Single and paired replacements in a minibinder against a Planctomycetaceae protein

The target was a carboxypeptidase regulatory-like domain-containing protein from Planctomycetaceae.

Target sequence: MMRSLIYLLPVLALGCGRAAVDPQARDVYPVAGTITYQGRPICDGVVRFHPVKEFDDGKPFILPRGVVDEEGNMIVSTYGTGDGAPAGEYRLSISWQGPLEGVDEDEEDLLPELIPRKYRNPETSGLYCVVSEIPENLIPPVELN

Starting binder sequence: GESPAEIMKRNIIEALSEKKPLTKLLAEDIEQFVKWLEKENPDEAIEILELAIEKFEKKKMKVSAKRLKKLLEKVKEAKAQ

Predicted structure:
């Protein structure tokens, strides 16, 4: 049996600001929920999470986003598939161009939006959520009309 | 382990290097990542954008490619200053 002993030195300089001693200060937390439009799952729809208070900590900035499956469940990703979103308050925006199965790449690029314009703008959508530092953040079902 | 930036870069390069279908979501992810990356490493941002534009043009995703081309021009202008 051969195992390499991998000890990484812990970061011990805890007397400075947290950003200086914790390269992972902006952790992500799982988020789950369901999205429908007029009772139908918005399969392959995209929910974008717009922070109410933007992060300015030198880390990559990308809006957390949920990709909605055929049952209406979203998989929320920020840096890697399904990793969730940073803790914080968010306004949501939603884009849906219909299911992508059988749609070629050049066709997808031209598809129109299928939901009312108010949902595509975080300032007019009326959709909010809070991501907390817990193992799963379940948002209330989102029913668009 | 890997930093968030290293994860994002690896996922983008893998998506562009594999023979998987490209998506508008991927183009948007690249755009967001590059807007951050250009301030940290403009040469790497240009490299990623040039690769992405080539791939999206080959798939005839002209709207997505045009957005990335506009971003590439902005990154190159900023670097030249």
């Amino acid at each position: 049996m051969m195992r390499s002993l991998i000890y990484l030195l812990p970061v011990l300089a805890l007397g400075c600001g947290r950003a200086a001693v914790d390269p992972q200060a902006r952790d992500v937390y799982p988020v789950a929920g369901t999205i429908t439009y007029q009772g139908r799952p918005i399969c392959d729809g995209v929910v974008r999470f717009h922070p109410v208070k933007e992060f300015d900590d030198g880390k990559p900035f990308i809006l957390p986003r949920g990709v909605v499956d055929e049952e209406g469940n979203m998989i929320v990703s920020t840096y890697g598939t399904g990793d969730g979103a940073p803790a914080g308050e968010y306004r949501l925006s939603i884009s849906w161009q219909g299911p992508l199965e059988g749609v070629d790449e050049d066709e997808e690029d031209l598809l129109p939006e299928l939901i009312p314009r108010k949902y595509r703008n975080p300032e007019t959508s009326g959709l909010y959520c809070v991501v907390s530092e817990i193992p799963e953040n379940l948002i209330p079902p989102v029913e668009l009309n | 382990g890997e930093s968030p930036a290293e994860i994002m870069k690896r996922n983008i390069i893998e998506a562009l290097s594999e023979k998987k279908p490209l998506t508008k979501l991927l183009a948007e992810d690249i755009e967001q990542f590059v807007k951050w990356l250009e301030k940290e490493n403009p040469d790497e941002a240009i490299e990623i954008l040039e690769l992405a534009i080539e791939k999206f043009e080959k798939k005839k995703m002209k709207v997505s490619a045009k957005r990335l081309k506009k971003l590439l021009e902005k990154v190159k202008e900023a670097k030249a200053q």

All structures described here, and every gain, loss or lack of change, were computed rather than measured.

Mutant 1, Lys24Arg + Gln32Pro, was far less likely to bind, by the model, than the starting binder, which served as the first reference. In helix 2 of the binder, Lys24 had hydrogen-bonded to target Gln97 and Glu108, while Gln32 had lain against target Ile62 and hydrogen-bonded to the backbone of target Leu63. The mutant could not be placed reliably. Proline disrupts helices and cannot donate that bond, making it a plausible but unproven cause.

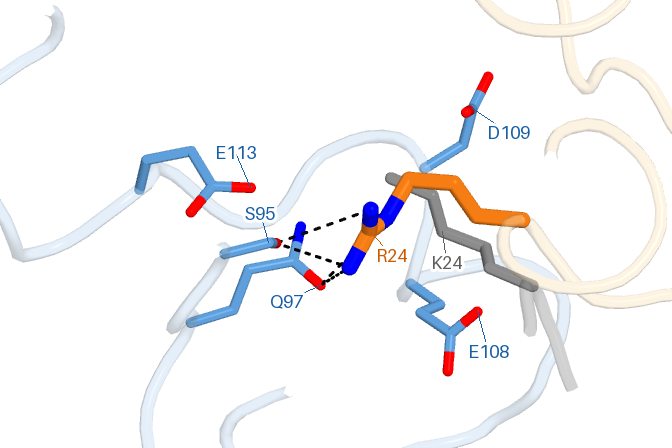
Lys24Arg near target Gln97, Glu108 and Asp109, with the old side chain in gray, the new one in orange and target residues in blue. Each close-up shows one of several predicted models, with close polar atoms joined by dashes; a bond that most other predictions lack is treated as absent in the text.

Mutant 2, Val63Ile, left the modelled likelihood of binding about the same and was not kept. In binder helix 4, both residues rested against target Asp109 and made a backbone hydrogen bond to it, so the extra methylene group appeared to add little.

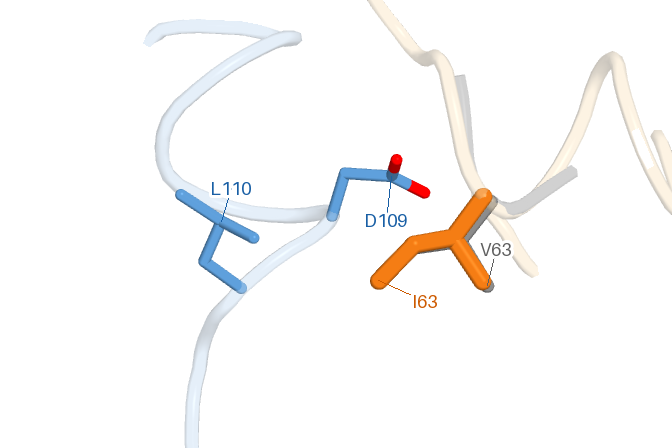
Val63Ile beside target Asp109 and Leu110.

Mutant 3, Asn11Met + Pro21Tyr, was predicted to be less likely to bind. Binder Asn11, in helix 1, had only grazed target Tyr79 and Gly80, and binder Pro21, in a loop, had sat against target Glu105. Added bulk or a loosened loop may have been responsible, but the mutant's position on the target was too uncertain to tell.

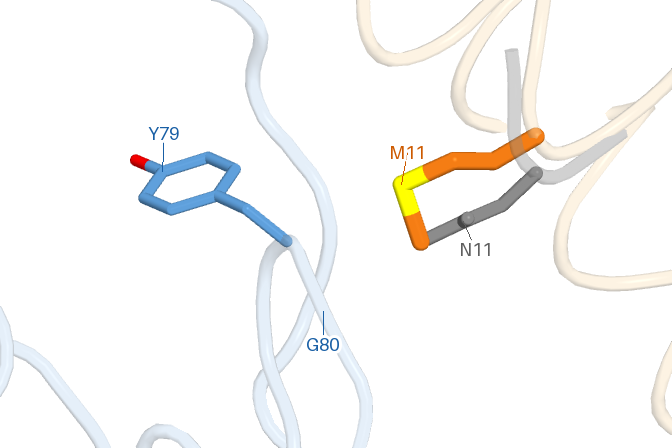
Asn11Met, superposed on the reference pose, near target Tyr79 and Gly80.

For mutant 4, Lys24Leu, the model found binding about as likely as before, and the reference stood. Leucine lost the hydrogen bond to target Gln97 but kept the backbone bond to target Glu108 and the packing against target Glu108 and Asp109. The binder shifted, bringing its Trp36 against target Gln24 and Ile62. The lysine's charge therefore seemed dispensable, although the new contacts may have compensated.

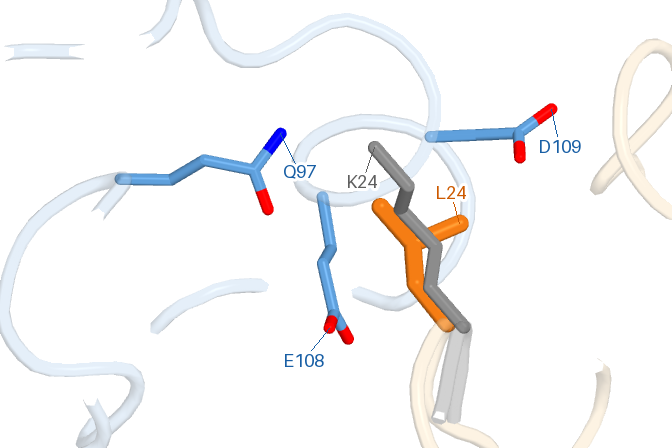
Lys24Leu with target Gln97, Glu108 and Asp109.

Mutant 5, Leu22Tyr + Gln32Met, was much less likely to bind in the model. Binder Leu22, a loop residue, had made a backbone hydrogen bond to target Glu105, and binder Gln32 had bonded to the target backbone. No dependable arrangement emerged for the mutant. Methionine lacks glutamine's amide, which could explain the loss, though the bulky tyrosine may also have contributed.

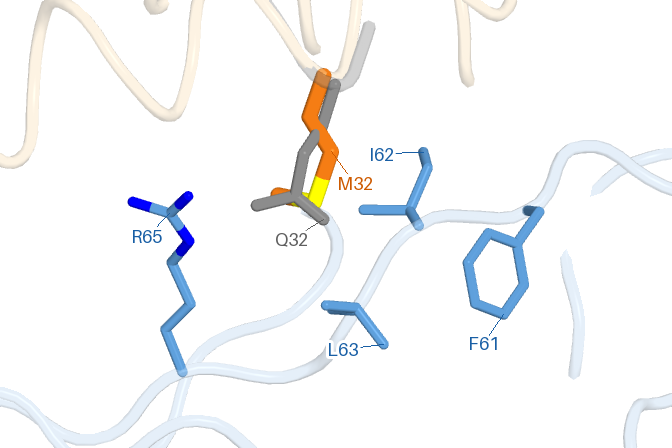
Gln32Met near target Ile62, Leu63 and Arg65.

With mutant 6, Ile7Val + Glu28Val, predicted binding became far less likely. Binder Ile7, in helix 1, had been at the fringe of target Tyr79 and Gly80, whereas binder Glu28, in helix 2, had formed a salt bridge with target Arg48. The mutant's placement was unreliable. Valine cannot pair with arginine and is a poor helix former, so position 28 was the likelier source of the decline.

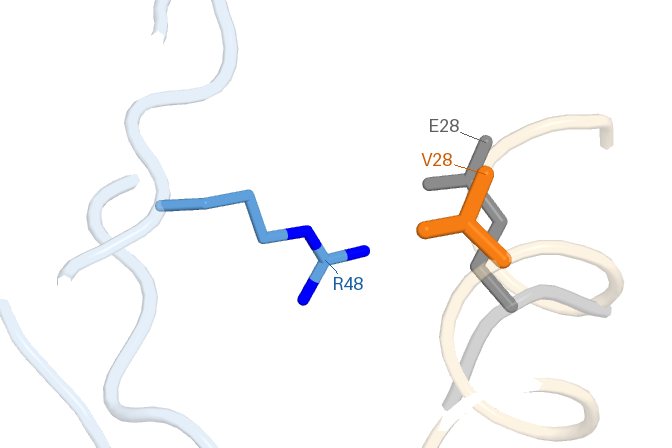
Glu28Val beside target Arg48.

Mutant 7, Asn11Ala, was less likely to bind, by the model. Alanine made no consistent contact with the target, and the binder moved. Its Pro4 and Met8 left target Tyr79, and its Leu22 lost the bond to target Glu105. New contacts, including a salt bridge from binder Asp29 to target Arg48, apparently did not make up for this. The asparagine may have helped seat helix 1, though its own faint contacts hardly explained the effect.

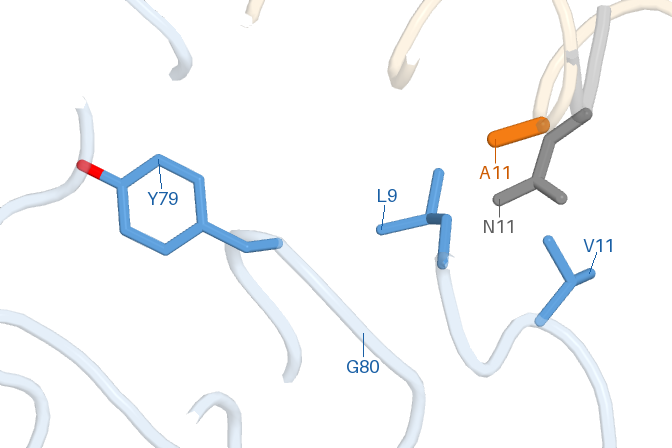
Asn11Ala near target Tyr79 and Gly80.

The model rated mutant 8, Ala5Met, far more likely to bind, and it became the reference. In binder helix 1, alanine had rested on target Pro60; methionine instead lay against target Tyr79 and made a backbone hydrogen bond to target Asp22. As the binder shifted, its Ser3 gained a hydrogen bond to target Asp22 and its Trp36 gained one to target Gln24, while its Met61 left target Asp109. A long, flexible, nonpolar side chain suits an aromatic ring, and the gain probably reflected both this packing and the repositioning.

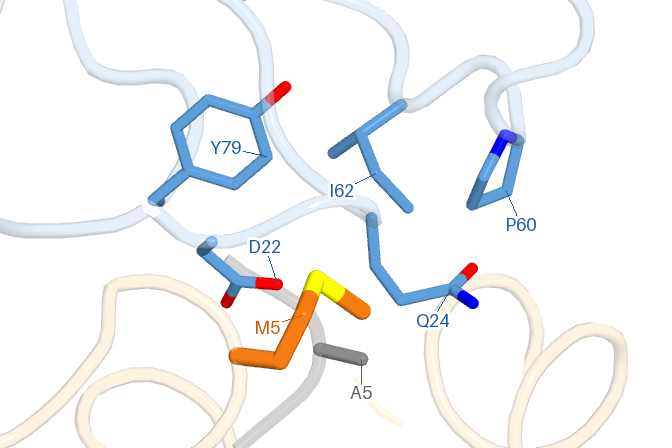
Ala5Met among target Asp22, Gln24, Pro60, Ile62 and Tyr79.

Mutant 9, Pro4His + Met5Arg, was about as likely to bind as this new reference, according to the model, and was not adopted. In binder helix 1, histidine matched proline's packing against target Asp22, Ala25 and Tyr79. Arginine traded methionine's contacts for a salt bridge with target Asp22. Binder Ser3 lost its hydrogen bond, but binder Trp36 reached target Ile62 and Tyr79. Gains and losses seemed to balance, suggesting that position 5 could use either the aromatic or the acidic neighbor.

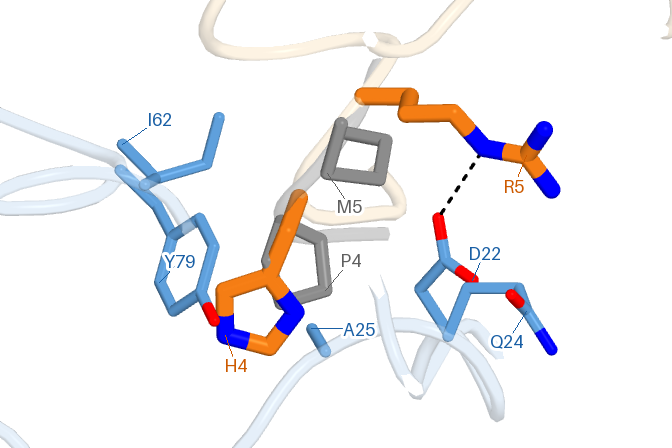
Pro4His + Met5Arg with target Asp22, Ala25 and Tyr79.

Mutant 10, Leu25Ser + Glu40Gln, was computed to be much less likely to bind. In binder helix 2, Leu25 had packed against target Val46 and Arg65, whereas serine only brushed target Val46 and Arg48. Further along that helix, Glu40 had made marginal contact with target Gln24, and glutamine made none that persisted. The hydrogen bonds from binder Ser3 and Trp36 also disappeared. Loss of leucine's nonpolar bulk was the more plausible cause, though it was not tested alone.

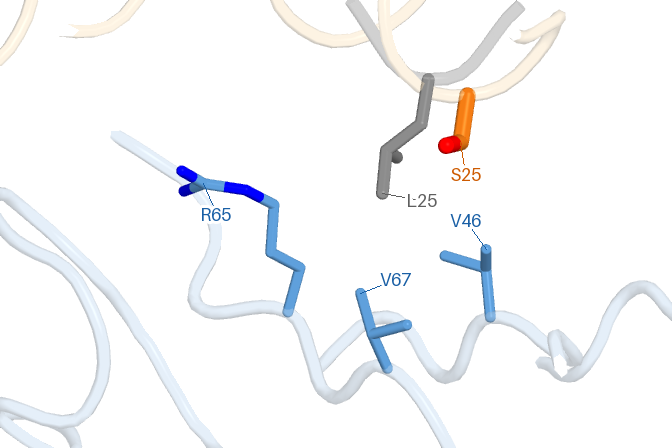
Leu25Ser facing target Val46, Arg65 and Val67.

Mutant 11, Ser64Arg, made no appreciable difference to the predicted chance of binding and was set aside. Serine, in binder helix 4, had only skimmed target Asp109 in the reference, and arginine formed a salt bridge with it. Such a pair may yield little once the costs of displacing water and restraining a long side chain are paid.

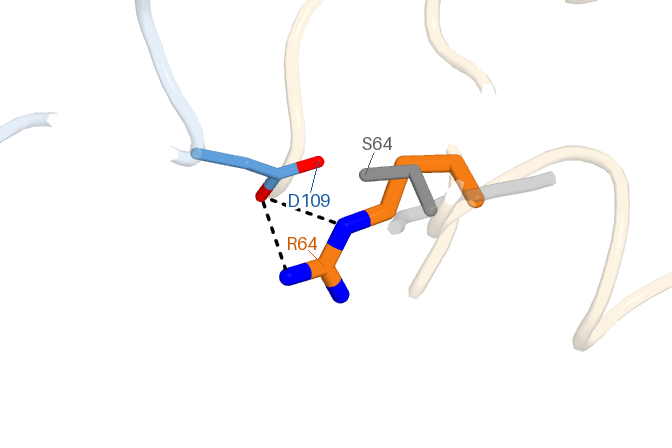
Ser64Arg beside target Asp109.

Mutant 12, Gln32His, was far less likely to bind, by the model. Histidine touched target Leu63 but lost both the hydrogen bond to its backbone and the packing against target Ile62. Binder Leu22 also lost its bond to target Glu105. This single replacement showed that position 32 mattered in its own right, probably because glutamine's flexible amide reached a backbone group that the rigid ring could not.

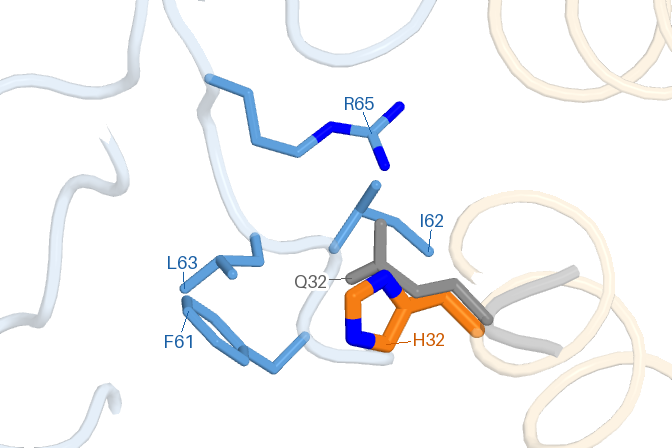
Gln32His near target Ile62, Leu63 and Arg65.

Binding was also predicted to be far less likely for mutant 13, Leu22Asn + Gln32Asp. Binder Asn22 lay against target Leu100, and the backbone bond to target Glu105 was gone. Binder Asp32 kept the contact with target Ile62 and formed a salt bridge with target Arg65, but did not bond to the backbone of target Leu63. The binder shifted, pulling its Ser3 from target Asp22 and its Met5 from target Tyr79. The new charge pair evidently did not offset the combined losses.

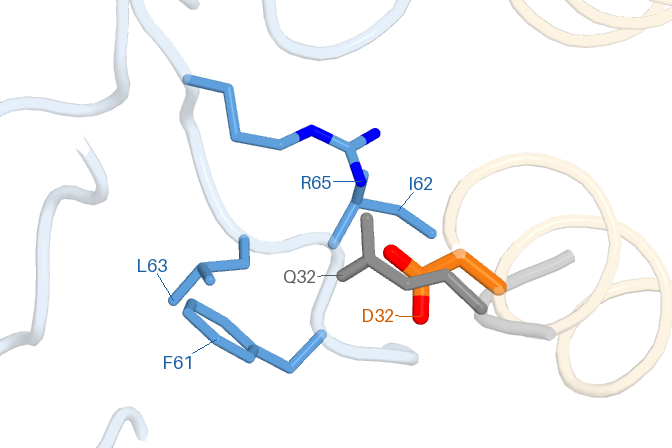
Gln32Asp near target Ile62, Leu63 and Arg65.

Mutant 14, Leu22Ile, was neither more nor less likely to bind in the model, and the reference was retained. Isoleucine lost the backbone bond to target Glu105 and stayed only loosely in touch with target Glu105 and Glu108. Meanwhile, binder Leu25 gained a backbone hydrogen bond to target Arg65, and binder Met61 returned to target Asp109. The loop's bond thus appeared replaceable.

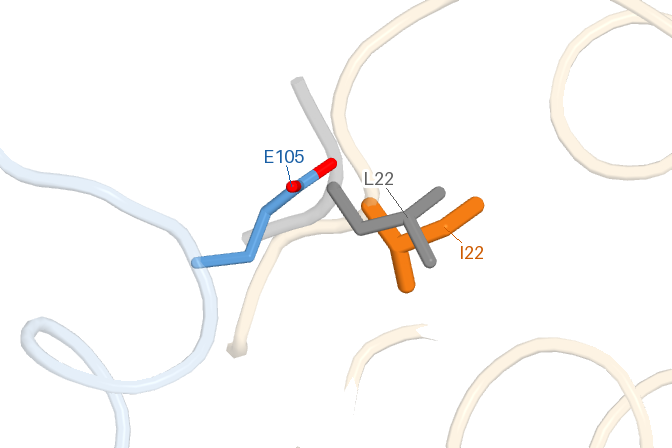
Leu22Ile beside target Glu105.

For mutant 15, Gln32Glu + Trp36Lys, the computed likelihood of binding fell steeply. Binder Trp36, one helical turn beyond Gln32, had packed against target Gln24 and Pro60 and hydrogen-bonded to the former. The model could not settle on a placement for the mutant. Glutamate has glutamine's length but, when charged, cannot donate a hydrogen bond, and lysine lacks tryptophan's broad ring. Either change could have been damaging.

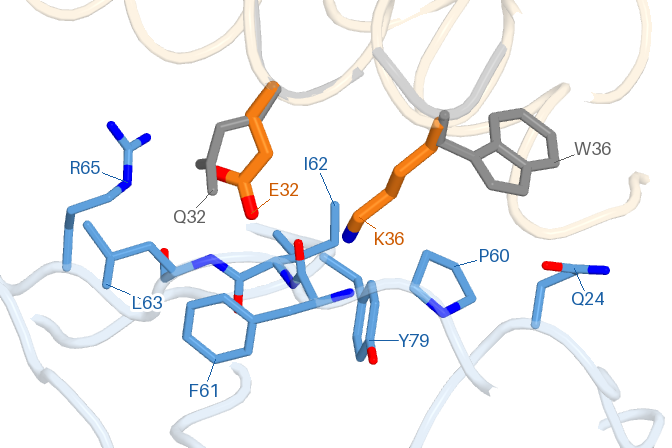
Gln32Glu + Trp36Lys, superposed on the reference pose, near target Gln24, Pro60, Ile62 and Leu63.

Mutant 16, Glu40Gln + Val63Ile, was more likely to bind, by the model, and became the reference. Binder Gln40 had no lasting target contact, and binder Ile63 still packed against target Asp109 but lacked the backbone bond. The bond from binder Ser3 to target Asp22 was lost too, so the contacts did not explain the gain. Val63Ile alone had been neutral in the starting binder, and Glu40Gln was never tested alone, so neither could be given the credit.

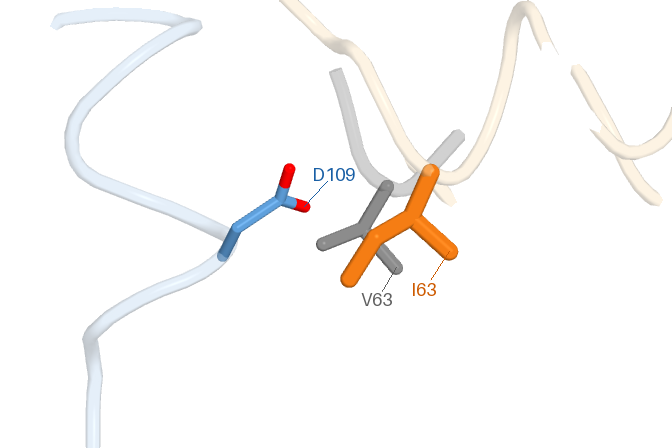
Val63Ile beside target Asp109.

Mutant 17, Met8Phe + Leu22Val, was predicted to be less likely to bind than that reference. In binder helix 1, phenylalanine lay against target Ile62 and Tyr79 just as methionine had. Binder Val22 kept the backbone bond to target Glu105, and binder Met5 gained contact with target Gln24. The contacts offered no clear reason for the decline, though a rigid ring might have fitted less well than a flexible chain.

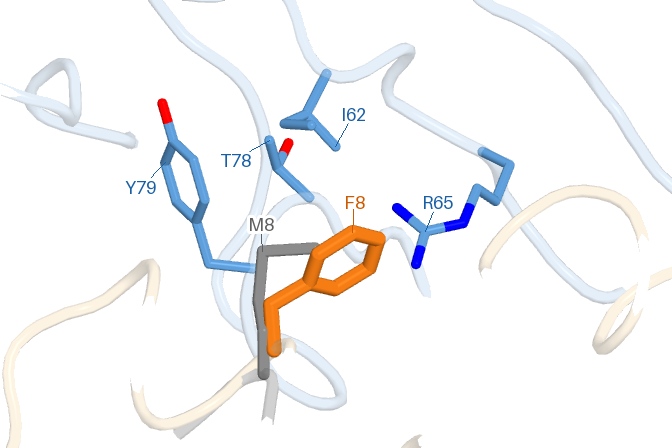
Met8Phe among target Ile62, Arg65, Thr78 and Tyr79.

Mutant 18, Leu25Met + Asp29Asn, was likewise less likely to bind in the model. Methionine preserved the packing against target Val46 and Arg65. In binder helix 2, Asp29 had packed against target Arg65 and formed a salt bridge with it, whereas asparagine made only a hydrogen bond. Binder Glu28 gained a salt bridge to that arginine, seemingly without compensating. The lost charge was a reasonable explanation, but the methionine could not be excluded.

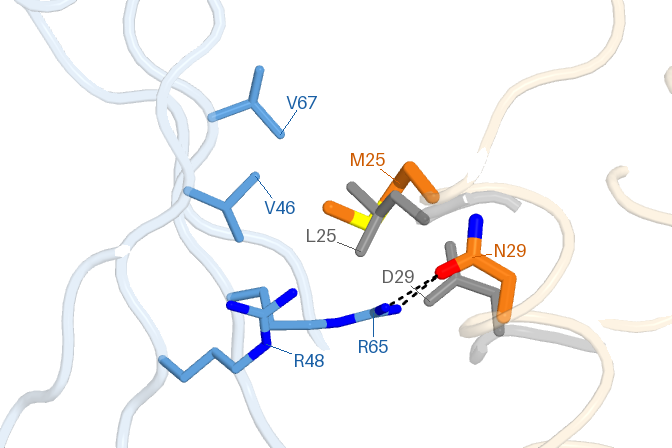
Leu25Met + Asp29Asn with target Val46, Arg48 and Arg65.

The best design overall was mutant 16, which carried Ala5Met + Glu40Gln + Val63Ile. By the model, it was far more likely to bind than the starting binder, and its interface was predicted with confidence.

Final binder sequence: GESPMEIMKRNIIEALSEKKPLTKLLAEDIEQFVKWLEKQNPDEAIEILELAIEKFEKKKMKISAKRLKKLLEKVKEAKAQ

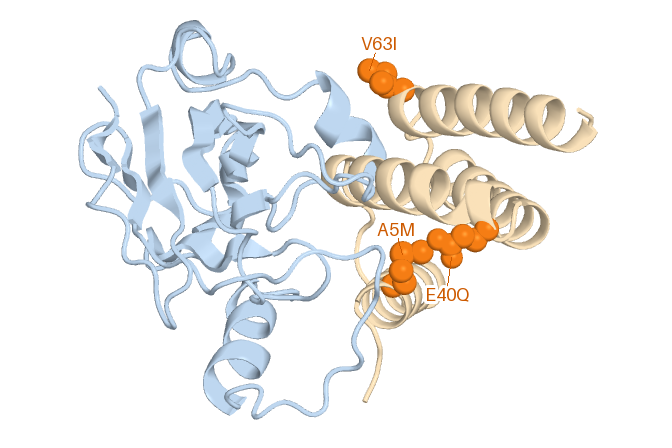
The final complex, with the target in pale blue, the binder in pale orange and side chains that differ from the start as orange spheres.

The predictions favored a binder centered on helix 2. Its Gln32 supplied an amide for the backbone of target Leu63, Leu25 gave nonpolar bulk against target Val46 and Arg65, and Trp36 covered target Pro60. Acidic residues at binder positions 28 and 29 paired with target Arg48 and Arg65. On one side, binder Pro4 and Met8 packed around target Tyr79, and a long side chain at position 5 was preferred to alanine, although Met5 was not among the main contacts in the final complex. On the other, binder Leu22, Lys24, Lys59, Met61 and Ile63 met target Glu105, Glu108 and Asp109, an acidic patch that tolerated several replacements and did not reward an added arginine at position 64.

The predictions argued most clearly against replacing binder Gln32, since every mutant that did so fared far worse, and against shortening Asn11 to alanine. On the weaker evidence of paired replacements, they also disfavored a small polar residue at binder position 25, loss of charge at 28 or 29, and removal of the ring at 36.